# Fitting a nanobody to a RelE/ParE family toxin

How does a binder cover a surface where oily and charged side chains lie side by side? Burying hydrocarbon is usually favorable, but taking water away from a charge is costly unless a polar partner replaces it. This is the problem posed by the helices and strands of our target, a type II toxin-antitoxin system RelE/ParE family toxin from Bacteroidota.

The target sequence: MATRKVVWSPRASKELKAILEFYILRNGNKRYSKKVLNSVEKLMTTIASNNHIGRPTSNDRTRVVTHDVFLIFYEISEDEINILSFWDNRQNPDNSITKVDP

The starting binder, a 123-residue nanobody: EVQLVESGGGLVQAGGSLRLSCAASGFTSRIIIMGWYRQAPGKQRVVVASIIRKDGTNYSNSVKGRFTISRDNAKNTVYLQMNSLKPEDTAVYYCAKSKGGIFPLPSERSFYWGQGTQVTVSS

Folding the sequences together gives this model.
Amino acid sequence: MATRKVVWSPRASKELKAILEFYILRNGNKRYSKKVLNSVEKLMTTIASNNHIGRPTSNDRTRVVTHDVFLIFYEISEDEINILSFWDNRQNPDNSITKVDP
Amino acid sequence: EVQLVESGGGLVQAGGSLRLSCAASGFTSRIIIMGWYRQAPGKQRVVVASIIRKDGTNYSNSVKGRFTISRDNAKNTVYLQMNSLKPEDTAVYYCAKSKGGIFPLPSERSFYWGQGTQVTVSS
């Protein structure tokens, strides 16, 4: 069974790193951030196999999946799943990926 | 064969400008995400700018307002316009495309890299 490769944008990678670091500092240990990272890896495997599980956005190329308190924005291409943004839903929604246009 | 080729580097005085180009070839599908990275002597390679399609741009804090990433999909080419250059911008500049994988925090080994182009900014 062929699955699409998951490609993280530097923006999305930076956003995830910031979230993981925030919880390490807040909690004084790595336990929750490791749990988040593991659950994100599982989600990437799921999206790679079931590309349309995210809902469409107003941008017809971009889809979004809600994962716990996080929003993950991605785009499906010929052989890739491109992770465009990793957003903490508790932040201002005006900073969402919907501003990422062609 | 997949290839990324940088050009446009050189020696420039502080305050000057350079435009880097990265030509991509051999990829079987559209490249959605590309990035520019740099490595100063004795330092790690770091991201400078990235682009999603034509206008999903992101910049490191050290270059915001001075550098502009853009692309020409017809030529399969990504550009980095560098203005108001400072001696701190001296580095080898690389363009890169991720090879992909399920891991959300990719390593340097998970990228296709160009050969690099030297940018030297004299004071």

Every structure and change in binding here is computed rather than measured. Numbering runs sequentially along each chain and follows no antibody scheme. Each candidate carries replacements in the binder, whose recognition loops are CDR1, CDR2 and CDR3, and is compared with the parent, the best design so far.

## N58S and Y59D

Problem: What would you expect from N58S and Y59D in CDR2?

Solution: Expect far weaker binding. Binder N58 only grazes target R11 and K14, and binder Y59 has no steady partner. The candidate cannot be placed reliably on the target, and such sparse contacts do not explain why.

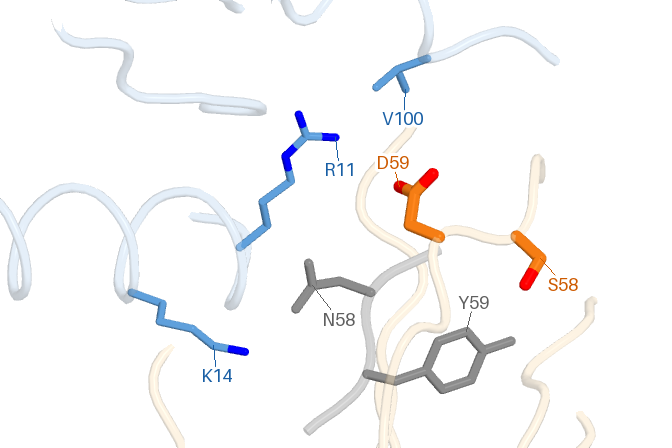
N58S and Y59D with target R11 and K14, showing old side chains in gray, new ones in orange and target residues in blue. Dashes in these pictures mark polar contacts in a single prediction; only those that persist from model to model count as bonds in the text.

## R30S and P104R

Problem: Would R30S with P104R hurt the binder's grip?

Solution: Yes, predicted binding falls sharply. In CDR1, R30 merely brushes target E78, but P104 in CDR3 nestles against target W8, L16, L37, V40 and E41. No dependable complex emerges, perhaps because a long, charged arginine suits that mostly oily patch poorly.

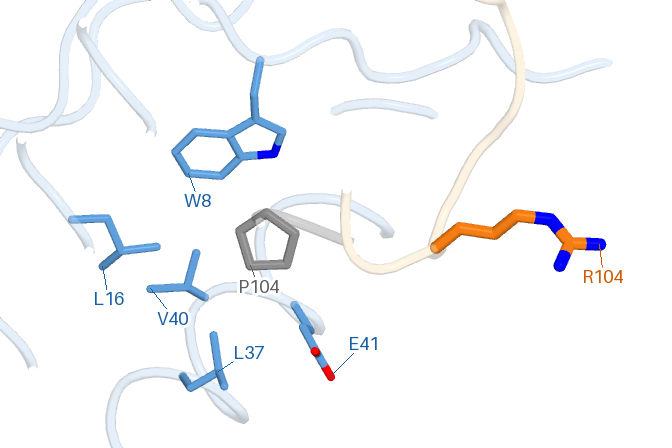
P104R with target W8, L16, L37, V40 and E41.

## I33L and F103N

Problem: Do I33L and F103N reduce the binder's hold?

Solution: Yes, the modelled hold is greatly reduced. I33 in CDR1 rests on target S9, N82 and L84, while F103 in CDR3 skims target W8 and E41. Shifted branching or lost hydrophobic surface could be responsible, but the new contacts are uncertain.

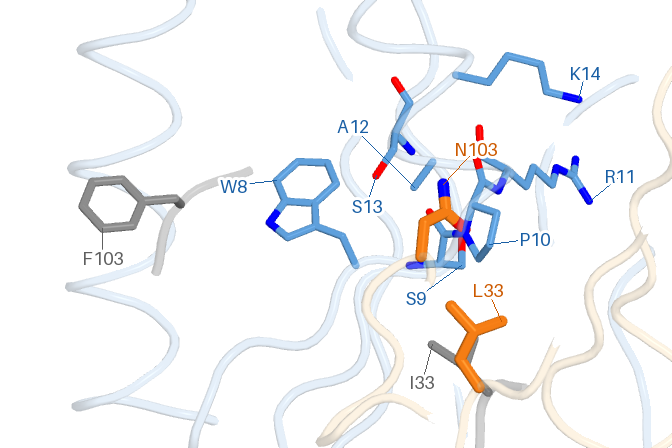
I33L and F103N with the target stretch from W8 to K14.

## I32Y and R53S

Problem: With I32Y and R53S, would the binder hold more firmly?

Solution: No, it is predicted to hold far less firmly, in no clear orientation. I32 in CDR1 lies against target S77 and N82, and R53 in CDR2 forms a salt bridge with target E75. Tyrosine may crowd the first site, and serine cannot supply the charge for the second.

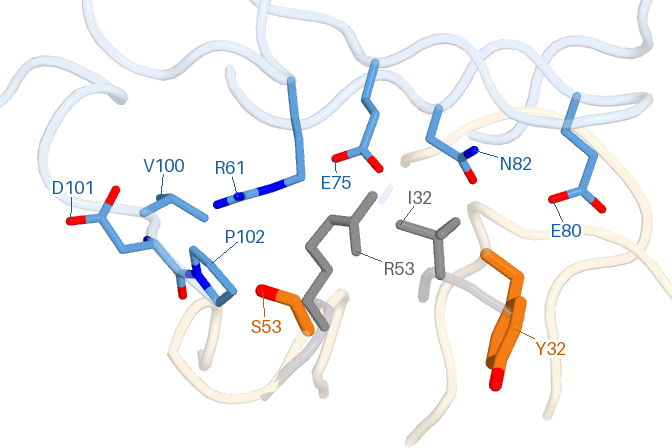
I32Y and R53S with target R61, E75, E80 and N82.

## S50T and L105T

Problem: What do S50T and L105T do to binding?

Solution: They severely impair predicted binding and leave the geometry in doubt. S50 in CDR2 meets target P10, and L105 in CDR3 leans on target L16 and K17. Threonine adds bulk at the former and offers a shorter, more polar side chain at the latter; either might spoil the fit.

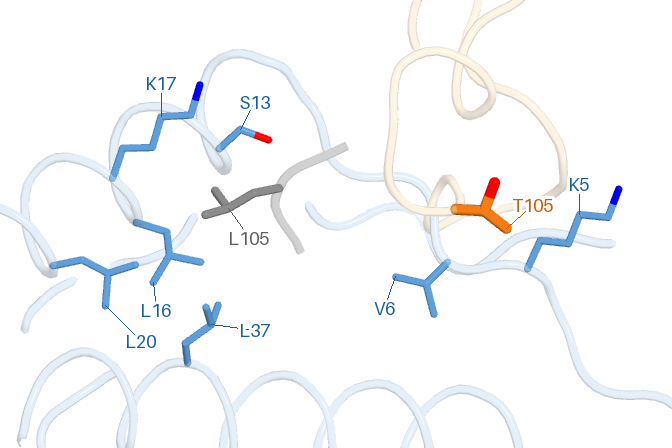
L105T with target L16, K17, L20 and L37.

## I32D and P104R

Problem: What should we expect from I32D with P104R?

Solution: Expect much weaker binding, with no trustworthy placement. Binder I32, against target S77 and N82, and binder P104, on the patch around target W8, both become charged. The cost of stripping water from those charges is a plausible explanation.

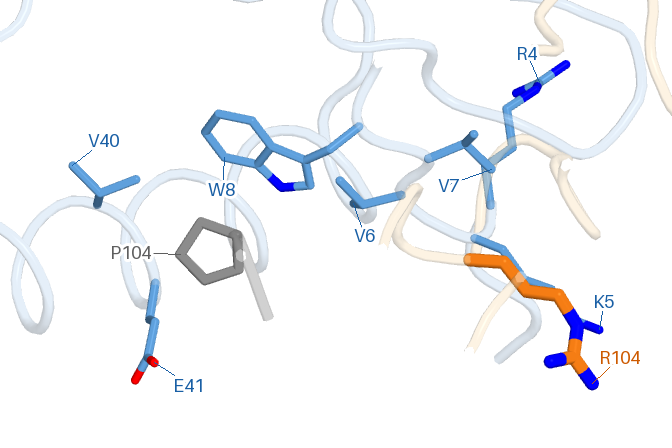
P104R with target V6, W8, V40 and E41.

## F103L and L105F

Problem: Would F103L and L105F loosen the grip?

Solution: No, the predicted grip improves greatly, and this candidate becomes the parent. Where binder F103 only skims the surface, L103 settles against target L37 and E41. Binder F105 meets target L37, giving up the leucine's contacts with target L16 and K17.

Their neighbors adjust too: binder G101 gains a backbone hydrogen bond to target W8, and binder P104 trades target L37 for S13. Composition is unchanged, so the benefit probably comes from how the hydrophobic shapes are arranged. Neither replacement can be credited alone.

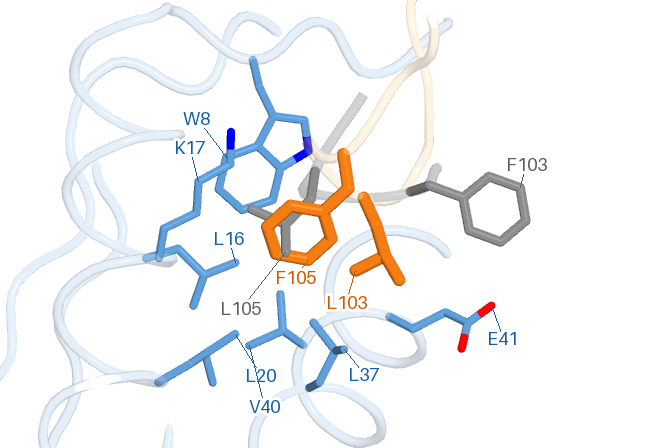
F103L and L105F with target W8, L16, K17, L37 and E41.

## R53Q and F105E

Problem: Is the hold reduced by R53Q and F105E?

Solution: Yes, the computed hold is far poorer, and no convincing complex forms. Glutamine cannot keep the salt bridge to target E75, while glutamate puts a charge where the binder's ring meets target L37. Both are plausible costs.

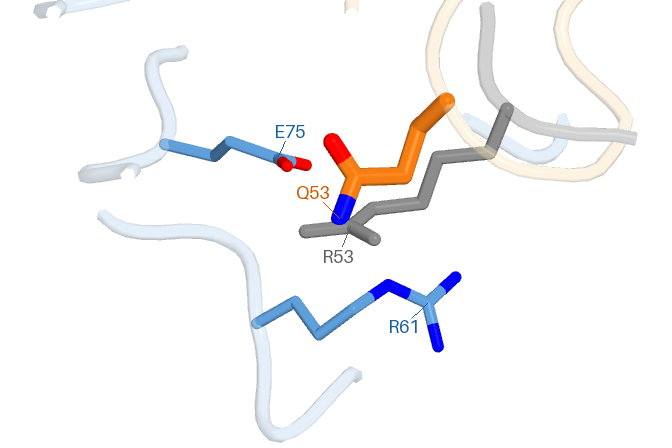
R53Q with target R61 and E75.

## R30S and M34I

Problem: Would a binder carrying R30S and M34I in CDR1 hold more firmly?

Solution: Yes, the prediction is a firmer hold, and both replacements pass into the new parent. Binder S30 brushes target E78 just as R30 does, and neither M34 nor I34 touches the target consistently. The contacts leave this gain unexplained.

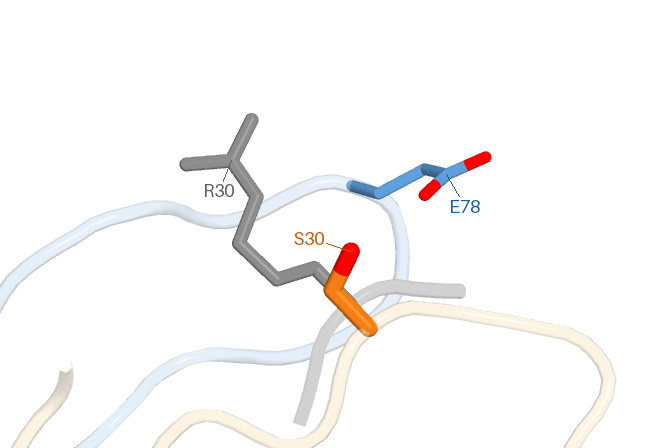
R30S with target E78.

## R53T and L103F

Problem: How do R53T and L103F affect binding?

Solution: Predicted binding suffers badly, and the new contacts cannot be assigned. Threonine removes the charge that pairs with target E75, and phenylalanine displaces the leucine seated on target L37 and E41. Either loss could matter.

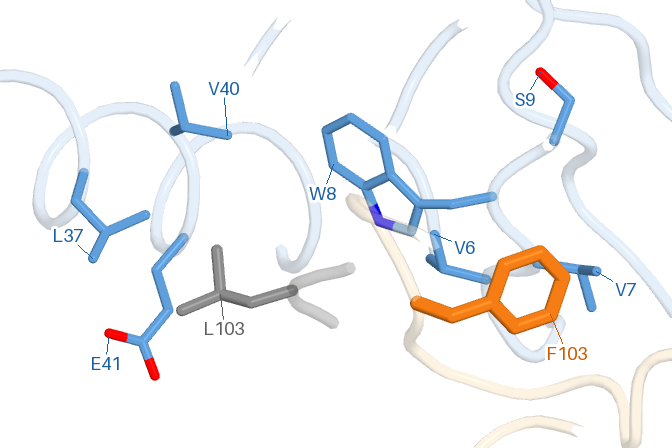
L103F with target W8, L37, V40 and E41.

## G56Y and F105V

Problem: What would you anticipate from G56Y and F105V?

Solution: Expect a steep drop in binding, without a settled orientation. In this parent, F105 spans target L16, L20 and L37, a reach that valine probably lacks. G56 in CDR2 has no stable contact, though tyrosine there could alter the loop's shape.

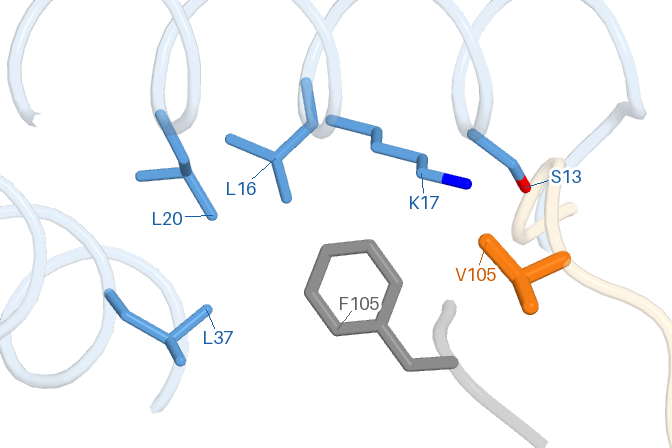
F105V with target L16, L20 and L37.

## G100Y and L103I

Problem: Would G100Y and L103I harm the grip?

Solution: Yes, the modelled grip is much weaker and its geometry unclear. G100 in CDR3 passes lightly by target V6 and V7, where a ring may not fit. Isoleucine branches closer to the backbone than leucine and might sit less well against target L37 and E41.

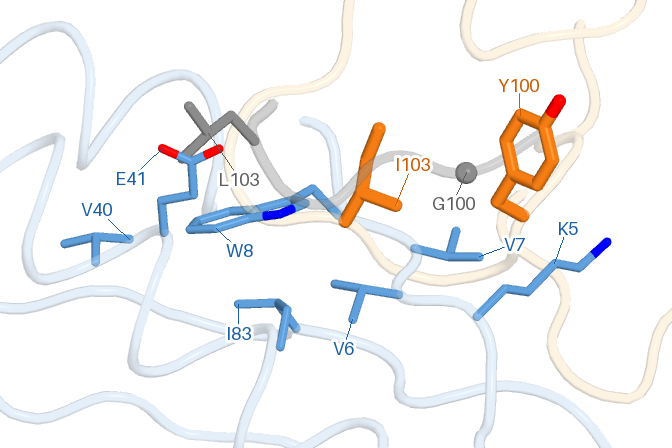
G100Y and L103I with target V6, V7, W8 and E41.

## S29N and S50G

Problem: Do S29N and S50G lessen the hold?

Solution: Yes, by a wide margin in the prediction, which offers no reliable complex. S29 in CDR1 rests on target E78 and hydrogen bonds to target D79, an arrangement the longer asparagine may upset. Glycine removes the binder side chain that meets target P10.

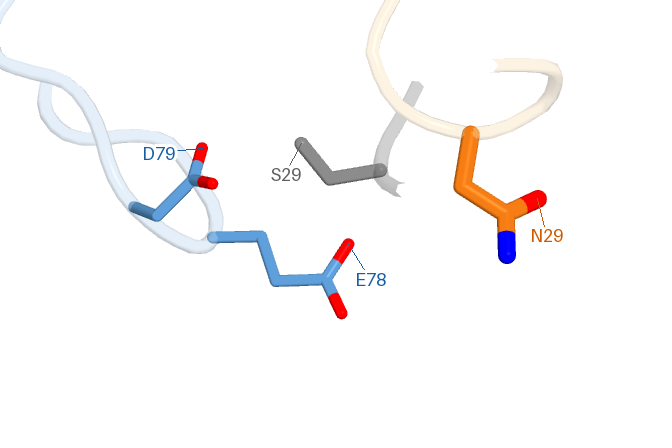
S29N with target E78 and D79.

## N58D and K97F

Problem: Given N58D and K97F, would the binder hold more tightly?

Solution: No, it is expected to hold far less tightly, and its placement is uncertain. Binder N58 scarcely reaches target R11, so aspartate may gain little there. K97 in CDR3 forms a salt bridge with target E80 that phenylalanine cannot replace.

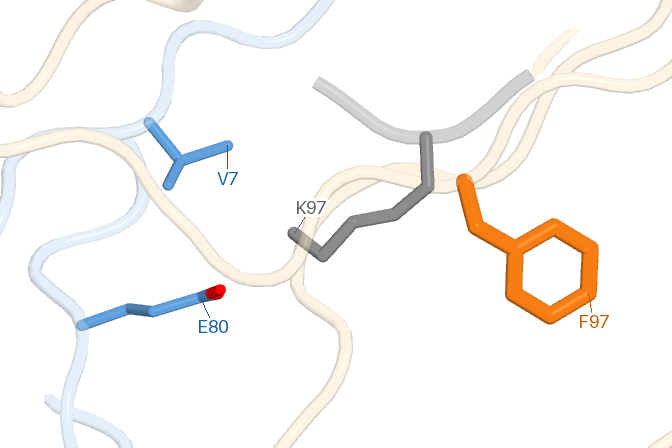
K97F with target V7 and E80.

## I32D and P104R in the current parent

Problem: What do I32D and P104R do to binding in this background?

Solution: They again impair predicted binding heavily, leaving no credible arrangement. Binder P104 now sits on target W8, S13 and L16, while binder I32 still meets target S77 and N82. At least one of these packed positions apparently remains unsuited to its charged replacement.

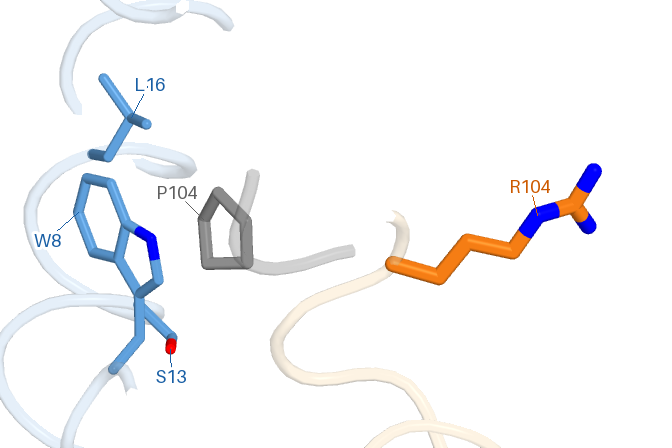
P104R with target W8, S13 and L16.

## I33Q and G100M

Problem: What do you expect of I33Q with G100M?

Solution: Expect far weaker binding. Glutamine puts a flexible amide where binder I33 fits against target S9 and N82, and methionine adds bulk near target V6 and V7. With the new contacts unresolved, both remain suspects.

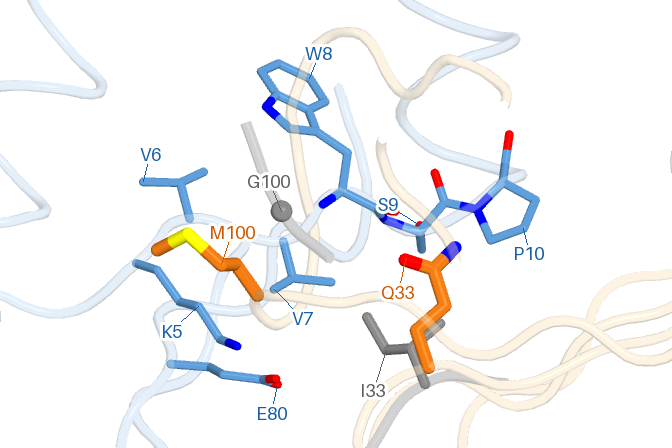
I33Q and G100M with target V6, V7, S9 and P10.

## I33L and L103F

Problem: Would I33L with L103F weaken the grip?

Solution: Yes, the computed grip weakens drastically, with no dependable fit. Both side chains stay hydrophobic, but the shapes offered to target S9 and N82, and to target L37 and E41, change. Oiliness alone seems insufficient.

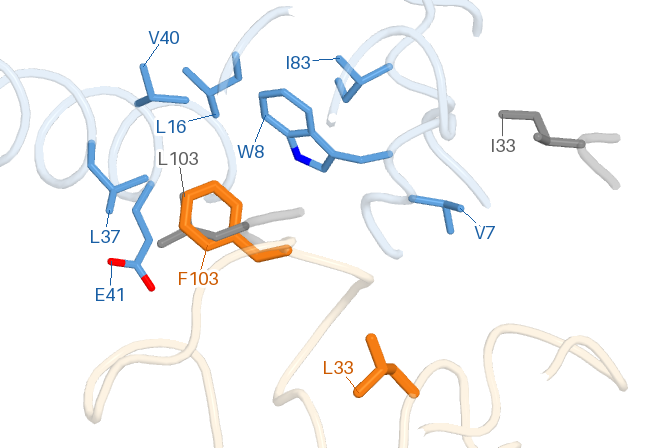
I33L and L103F with target W8, L37, V40 and E41.

## G100V and G101N

Problem: Do G100V and G101N diminish the hold?

Solution: Yes, the predicted hold is much diminished, and the complex is poorly defined. Binder G100 grazes target V6 and V7, while the backbone of binder G101 hydrogen bonds to target V6 and W8. Glycine permits backbone angles that larger residues may resist, so these bonds could depend on either position.

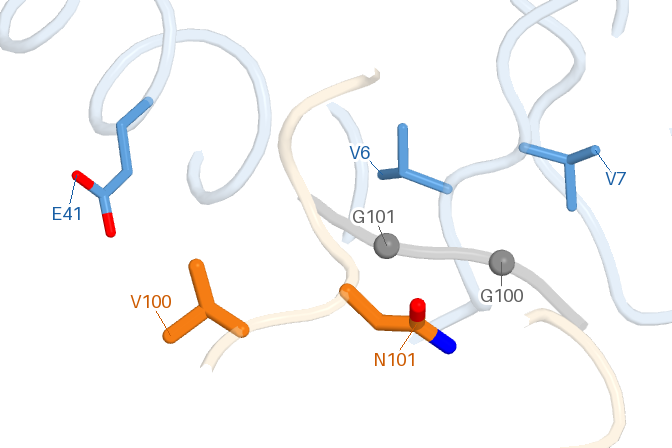
G100V and G101N with target V6, V7 and E41.

## What does this target want?

The best design carries R30S, M34I, F103L and L105F. It has a confidently modelled interface and is predicted to bind far better than the start.

Its sequence: EVQLVESGGGLVQAGGSLRLSCAASGFTSSIIIIGWYRQAPGKQRVVVASIIRKDGTNYSNSVKGRFTISRDNAKNTVYLQMNSLKPEDTAVYYCAKSKGGILPFPSERSFYWGQGTQVTVSS

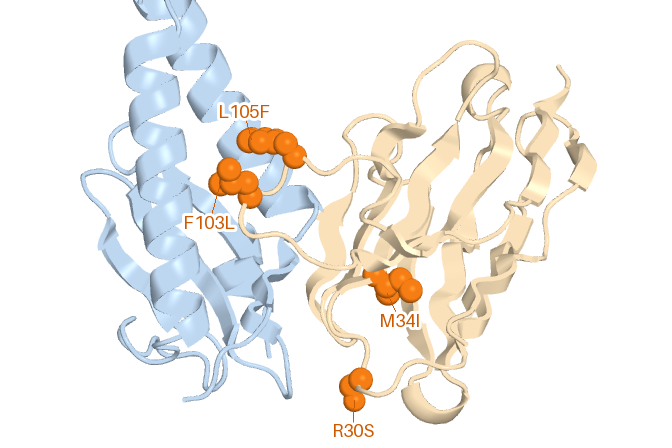
The final complex, with the target pale blue, the binder pale orange and side chains that differ from the start as orange spheres.

The predictions favor a closely shaped, hydrophobic CDR3. Binder I102 meets target V6, E41 and M44; binder L103 meets target L37 and E41; binder P104 covers target W8, S13 and L16; and binder F105 spans target L16, L20 and L37. Backbone hydrogen bonds from binder G101 to target V6 and W8, and from binder I102 to target W8, fasten this loop to a target strand.

Around it, they favor positive charges at binder R53 and K97, paired with target E75 and E80, even though R53 lies against the like-charged target R61. Binder I32, I33 and I52 supply branched hydrocarbon along target N82 and L84. Small serines suit binder position 29, beside target D79, and position 50, which shares target P10 with binder V47.

They disfavor charge at binder positions 32, 104 and 105, bulk in place of the CDR3 glycines, and loss of either salt bridge. Because every candidate changes a pair of residues, each of these preferences is an inference about the individual position.